Q: What is the target, and how does the starting design sit on it?

A: The target is a bacterial lyase family protein, possibly just one domain: QTFRAVENFDISHDRLKDFPRFVRALARVKKAAAMANHELGLLDKNIQDAIIKACDKILEGGYYDQFVVDMIQGGAGTSTNMNANEVIANIGLELMGHKKGEYQYLHPNDHVNLSQSTNDAYPTALHLALHDYLSDLAKAMEHLKKAYERKAEEFKDVLKMGRIQLKDAVPMTLG

The starting design is a 72-residue minibinder: SSLKDLDKAYDDFFEAVSNGDSLEAIVKLANKFRETYREVVEENGYDDEDDEYESEVYDLLDEFVALYNILS

Backbone model:
Amino acid sequence: QTFRAVENFDISHDRLKDFPRFVRALARVKKAAAMANHELGLLDKNIQDAIIKACDKILEGGYYDQFVVDMIQGGAGTSTNMNANEVIANIGLELMGHKKGEYQYLHPNDHVNLSQSTNDAYPTALHLALHDYLSDLAKAMEHLKKAYERKAEEFKDVLKMGRIQLKDAVPMTLG
Amino acid sequence: SSLKDLDKAYDDFFEAVSNGDSLEAIVKLANKFRETYREVVEENGYDDEDDEYESEVYDLLDEFVALYNILS
Repeated sequence: QTFRAVENFDISHDRLKDFPRFVRALARVKKAAAMANHELGLLDKNIQDAIIKACDKILEGGYYDQFVVDMIQGGAGTSTNMNANEVIANIGLELMGHKKGEYQYLHPNDHVNLSQSTNDAYPTALHLALHDYLSDLAKAMEHLKKAYERKAEEFKDVLKMGRIQLKDAVPMTLG
Repeated sequence: SSLKDLDKAYDDFFEAVSNGDSLEAIVKLANKFRETYREVVEENGYDDEDDEYESEVYDLLDEFVALYNILS
């Protein structure tokens, strides 16, 4: 419990993969960008489809271990964007029947990051991730509060049963 | 502290999130909820609830705060 101090960065939360909601938010941003780029005629449909499917694999809970960027060092925003671009490109390549790193078929910069050199995907994904964390935190707090309320009510019932048994004084199948 | 105090701490947090208050204010209120929960448990003795519920709040808050601090 000492490692749960709220206001400390600790070593257990220093890599991109330690923030699954941020990883998912990055996938959402890159998926939306691929769709917009195709709609604008800037990205071929087959490349868009590979990017969308790659992002969907991440959104379904896969590939988190490949998001290895150190979040604490300077330049984390650029490194995070590059990590996401590369993971998505390589998943898309495999889905297309190509090998990882064959970027002539699906390129992390030219395709996944297309149109994003003037727009920073990192702060958008970060705000989406913060929103998702807050939503889930509210749900978790409500669950914890309600779980405690149930225990408090059960305790009242135990004390009430104790008084009933004391008044009766006769052992029976009380239960 | 009481279940009424815990309800208020939750309501204050939820309202701050819903109103789009600053992330600093929201973190402070989330910490207040956590603190209030522990006080209620210590004063009333029901400290046997599944550690997973409390751990979920702590883990989410730790991750949120860590991510918020990267913004700063």

Its three helices gather around the target's helical stretch from L126 to F155. The first lies against target M141 and K145, the second and the following loop cover target Y148, and the third runs from target L144 past Y133 to F19. Every structure and outcome here reflects how a predictive model sees the interface, and none is a laboratory measurement.

Q: In the third helix, Y53 rests against target H143, L144 and A147. What does Y53D do?

A: It comes out ahead in the prediction and becomes the current lead. The aspartate gives up A147, keeps the other two contacts and hydrogen-bonds to H143. A short polar group probably suits that histidine better than a bulky ring.

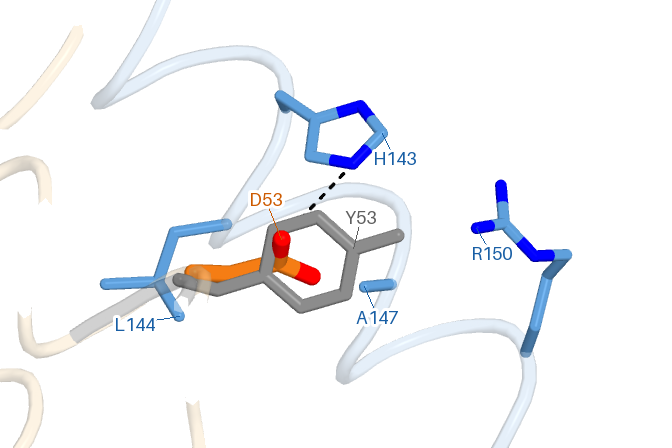
Y53D beside target H143, L144 and A147, with the old side chain gray, the new one orange and target residues blue. In every panel, a dashed line is a polar contact in that particular model; a bond that most other predictions lack is treated as absent in the text.

Q: What about Y46W/V57A/F64M? Loop residue Y46 touches target Y148 and K151; in the third helix, V57 meets target A140, M141 and L144, and F64 meets L130, Y133 and L134.

A: This is a far poorer predicted binder, with no reliable placement on the target. Reshaping three packing residues at once may spoil the fit, but none can be singled out.

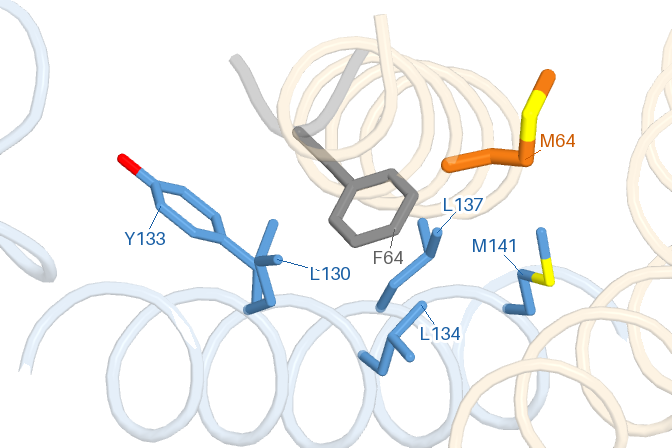
F64M overlaid on the lead's pose, near target L130, Y133 and L134.

Q: And I26W/E63T/L67F? Second-helix I26 touches target L134. In the third helix, E63 contacts target H13 and hydrogen-bonds to Y133, while L67 nestles among target F19, F22, L126, L130 and Y133.

A: The mutant falls far behind in the prediction. W26 keeps L134 and F67 adds target M71 and A129, but T63, now against F19 and Y133, loses the hydrogen bond. Binder A66 also leaves F19. Crowding, the missing bond or both could be responsible.

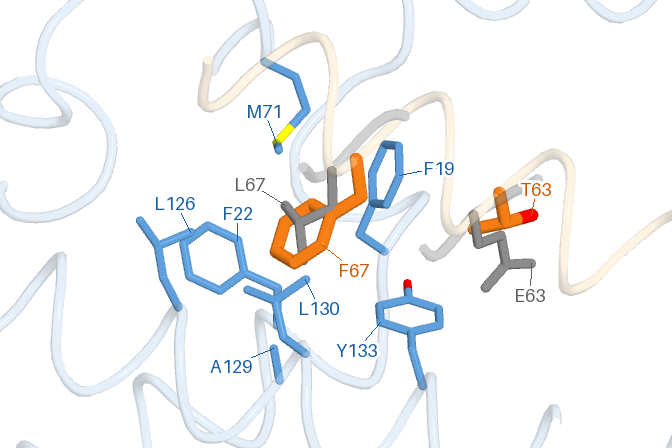
L67F and E63T among target F19, F22, L126, L130 and Y133.

Q: Third-helix E54 lies against target L144. How does E54I fare?

A: It is a poorer predicted binder. Isoleucine only grazes L144, and binder D53 loses that contact, though binder L6 gains target Y148. Reach may matter more here than hydrophobicity.

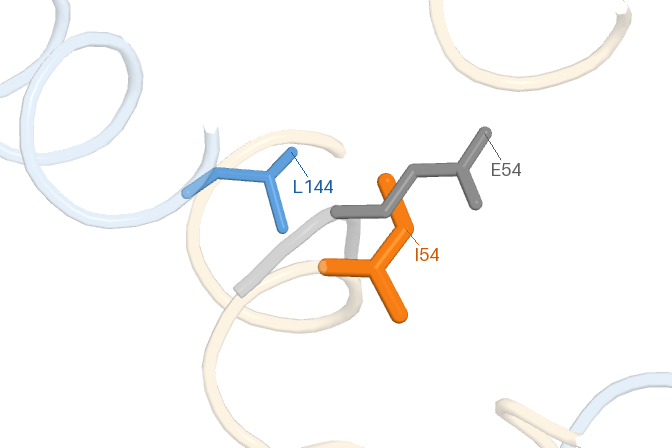
E54I next to target L144.

Q: What happens with L23F, where the second-helix leucine just brushes target L130 and L134?

A: The prediction is essentially unchanged, so the current lead stays. Phenylalanine finds no lasting contact, and binder F33 loses target L144. Position 23 seems to contribute little.

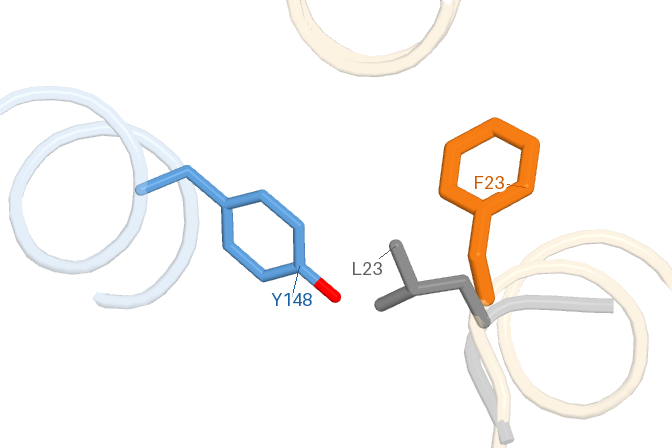
L23F with the old binder overlaid on the new pose and target Y148 drawn.

Q: What does E54D make of the glutamate's contact with target L144?

A: It comes out behind in the prediction. Aspartate hardly reaches L144, binder F33 loses it, and binder D53 loses its hydrogen bond to target H143. The charge is the same, so the shorter chain is the likely cause.

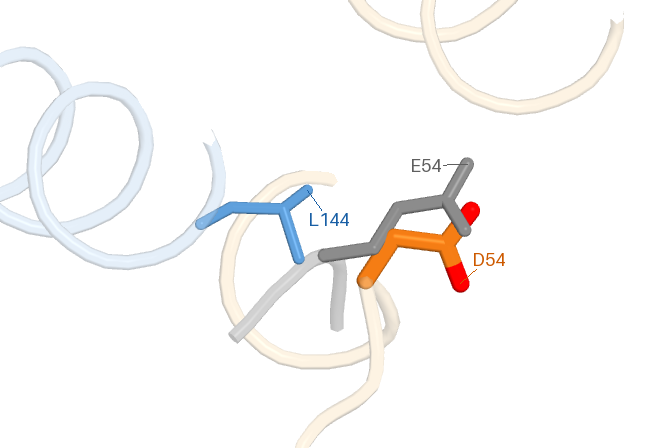
E54D next to target L144.

Q: V57 sits against target A140, M141 and L144. What about V57I alone?

A: The result is a much poorer predicted binder. Isoleucine touches the same three residues, but binder F33 and E54 both lose L144. The extra carbon may wedge the surfaces apart at a spot already filled by valine.

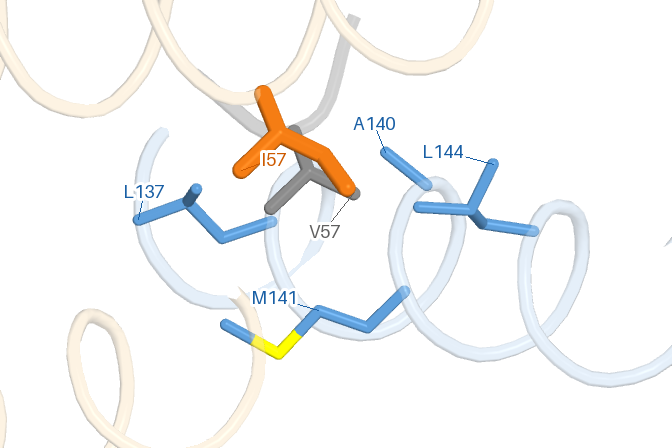
V57I facing target L137, A140, M141 and L144.

Q: How does D7E/Y10F/Y46F do? In the first helix, D7 forms a salt bridge with target K145 near the like-charged E149, and Y10 touches target M141, E142 and K145. Y46 lies on target Y148 and K151.

A: It lands far behind in the prediction, without a dependable pose. Each substitution looks conservative, yet together they lengthen an acid and remove two hydroxyls. This mutant cannot separate those effects.

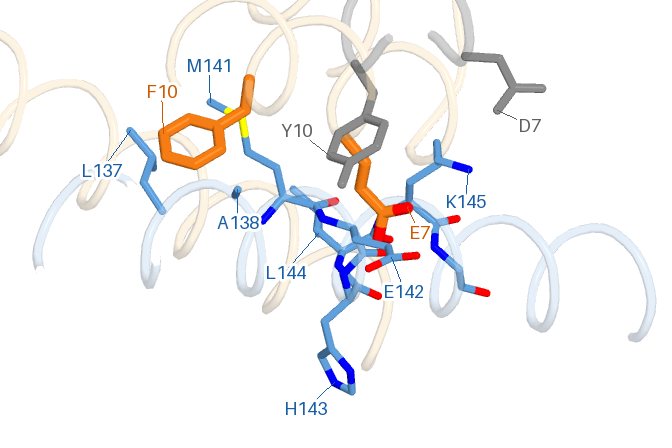
Y10F and D7E overlaid on the lead's pose, near target M141, E142 and K145.

Q: And D7W by itself, at that salt bridge with target K145?

A: Predicted binding is far poorer, and the model cannot place the binder with confidence. Tryptophan cannot pair with lysine as an acid does, and its bulk may be hard to accommodate.

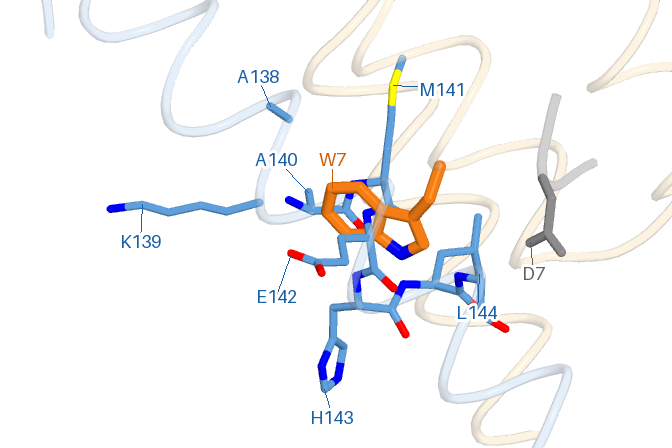
D7W overlaid on the lead's pose, beside target A138 through K145.

Q: Loop residue D51 only skims target L144. What does D51L give?

A: A poorer predicted binder. Leucine makes no stable contact, and binder Y37 and V41 lose target Y148, although binder L6 gains it. The aspartate may help shape the loop, and so position the neighboring helix.

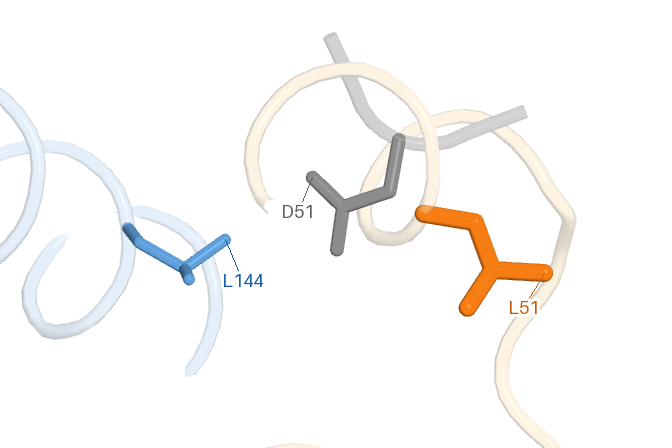
D51L near target L144.

Q: What about D7S/Y10A/L71K? D7 pairs with target K145, Y10 covers target M141, E142 and K145, and L71, ending the third helix, touches target F22, Y122 and L126.

A: In the prediction it comes out behind. S7 and A10 make only glancing contacts and K71 keeps just L126, while binder F14 picks up target A138 and E142. The lost salt bridge and thinner packing could both contribute.

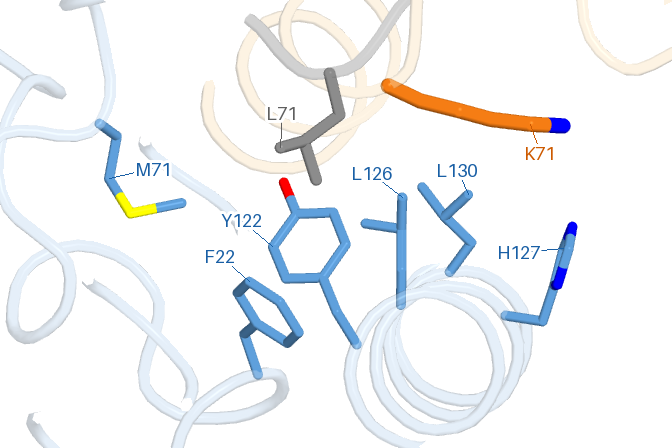
L71K near target F22, Y122 and L126.

Q: How does L71Y do at that same patch of target F22, Y122 and L126?

A: It is about level with the current lead in the prediction and is not kept. The binder adopts a different pose, in which tyrosine has no consistent target contact, so the tie says little about whether a ring fits the original patch.

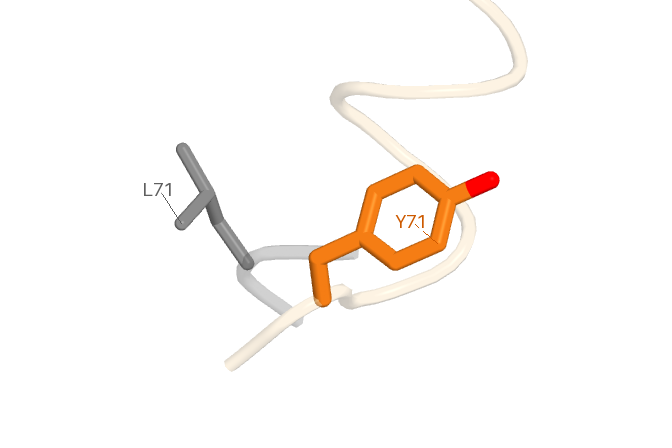
L71Y with the old binder overlaid on the new pose and no target residue close enough to draw.

Q: Third-helix D62 has no regular contact with the target. What follows from D62A?

A: The mutant is a far poorer predicted binder, and its placement becomes uncertain. The contacts do not explain this.

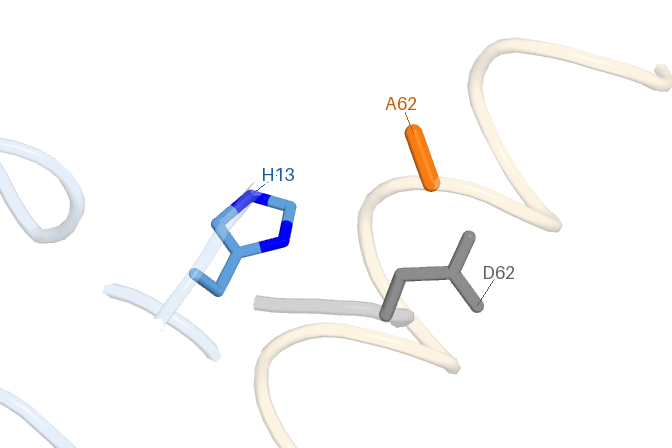
D62A overlaid on the lead's pose, with target H13.

Q: What does Y10D do, given the ring's contacts with target M141, E142 and K145?

A: It makes little difference to the prediction, and tyrosine stays. Aspartate loses M141 and sits near the like-charged E142, but forms a salt bridge with K145. That pairing may offset the lost packing.

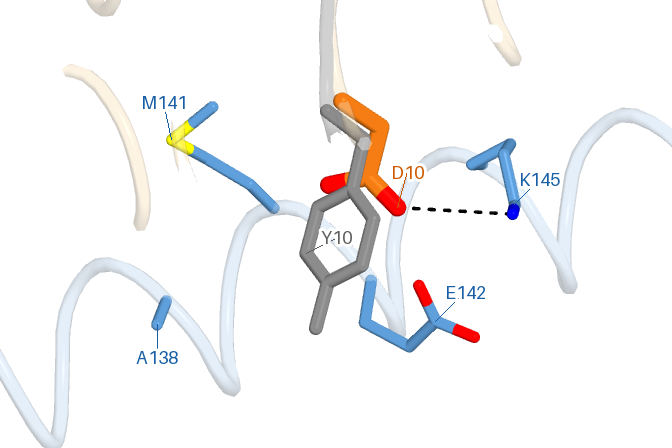
Y10D among target A138, M141, E142 and K145.

Q: And E54R, reversing the charge beside target L144?

A: Predicted binding holds roughly steady, leaving the current lead in place. Arginine still lies against L144, though binder F33 loses it and binder L67 loses target L130. Set beside isoleucine and aspartate, this suggests that length matters more than the sign of the charge.

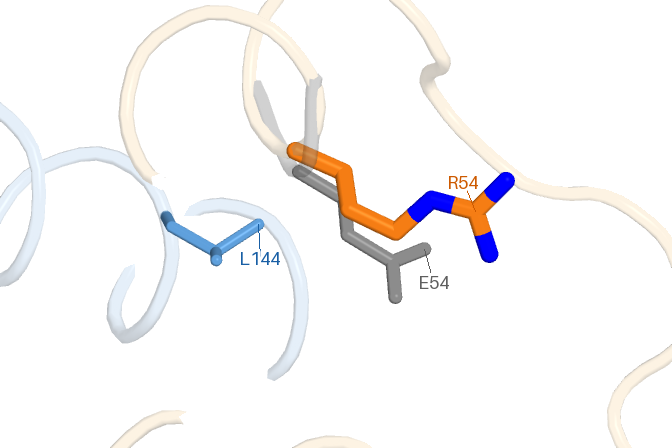
E54R next to target L144.

Q: What about D7T, in place of the acid paired with target K145?

A: It drops far behind in the prediction, with no trustworthy pose. Threonine is near aspartate in size, so bulk is unlikely to be the whole story. The salt bridge probably matters, though the serine mutant keeps a pose without it and the glutamate mutant loses its pose despite the charge. Both carry other substitutions.

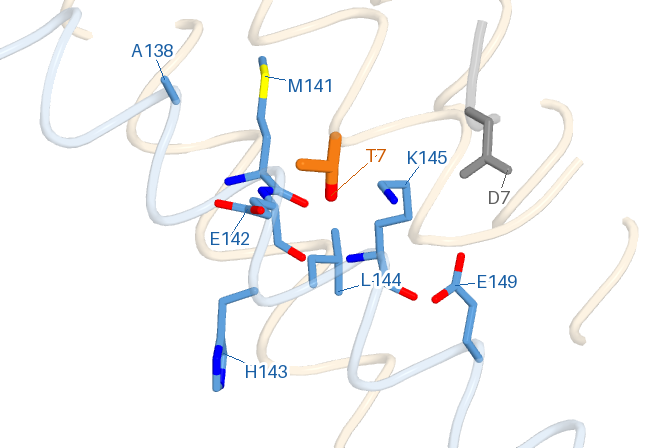
D7T overlaid on the lead's pose, near target E142, K145 and E149.

Q: How does L60I/Y68M/L71M fare? All are in the third helix: L60 touches target Y133, D136 and L137, Y68 has no persistent contact, and L71 meets target F22, Y122 and L126.

A: It is a better predicted binder and becomes the current lead. I60 keeps the same partners, M68 stays off the interface, and binder M71 holds L126 while trading F22 and Y122 for L130. Binder L67 loses L130, and binder F33 shifts from target L144 to K145. Flexible methionine may settle well on the leucines, but the credit belongs to the set.

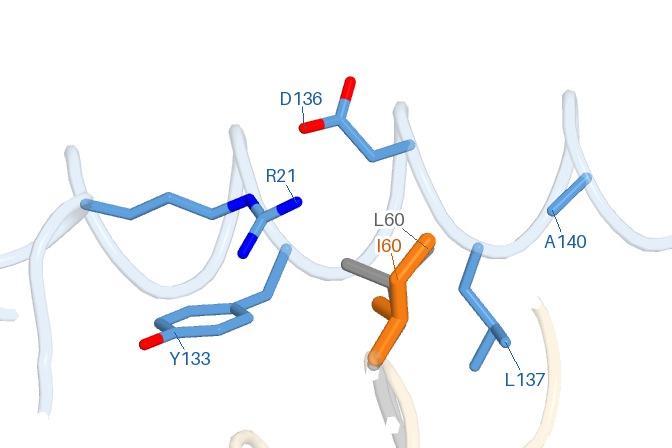
L60I beside target Y133, D136 and L137.

Q: And Y10W/R38E/Y46F? Y10 now touches target A138, M141, E142 and K145, and second-helix R38 has no firm contact. Y46 lies on target Y148, K151, A152 and F155, hydrogen-bonding to the backbone of Y148 and A152.

A: It comes out about even in the prediction and is not carried forward. W10 keeps the same partners and E38 makes no lasting contact. F46 loses K151 and the hydrogen bonds, and binder V17 loses target L134. Those bonds seem dispensable here, unless another substitution compensates.

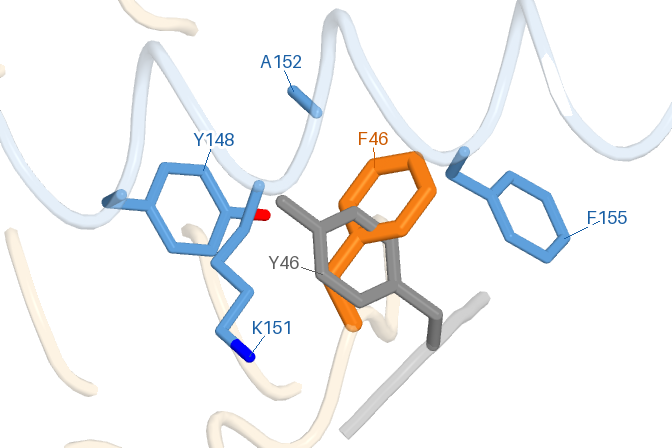
Y46F beside target Y148, K151, A152 and F155.

Q: Which design is best overall?

A: The one carrying Y53D/L60I/Y68M/L71M, a better predicted binder than the start, with a confidently modelled interface: SSLKDLDKAYDDFFEAVSNGDSLEAIVKLANKFRETYREVVEENGYDDEDDEDESEVYDILDEFVALMNIMS

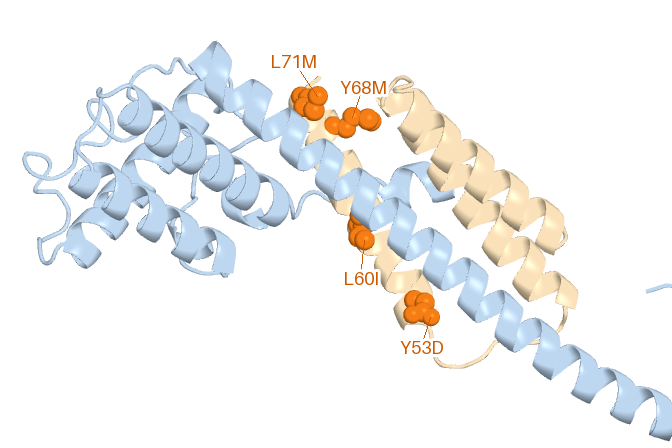
The final complex, with the target pale blue, the binder pale orange and side chains that differ from the start as orange spheres.

Q: What does this target want from a binder?

A: The predictions favor closely fitted hydrophobic packing along its helix. Binder F13, V57, I60 and F64 cover the stretch from target L130 to M141, binder L67, I70 and M71 fill the patch around target F19 and L126, and binder Y37, V40, V41 and an aromatic at 46 surround target Y148. Several of these positions are never varied alone, so their roles rest on modelled contacts.

Around that core, the predictions favor aspartate at 7 for target K145, aspartate at 53 for target H143, and a long side chain at 54 for target L144. The best design also keeps E63 against target R21 and Y133. Position 10 is more forgiving, accepting a ring or an acid.

They argue against enlarging V57, shortening 54, putting tryptophan or threonine at 7, or making D51 or D62 hydrophobic, even though those two aspartates have little or no contact with the target.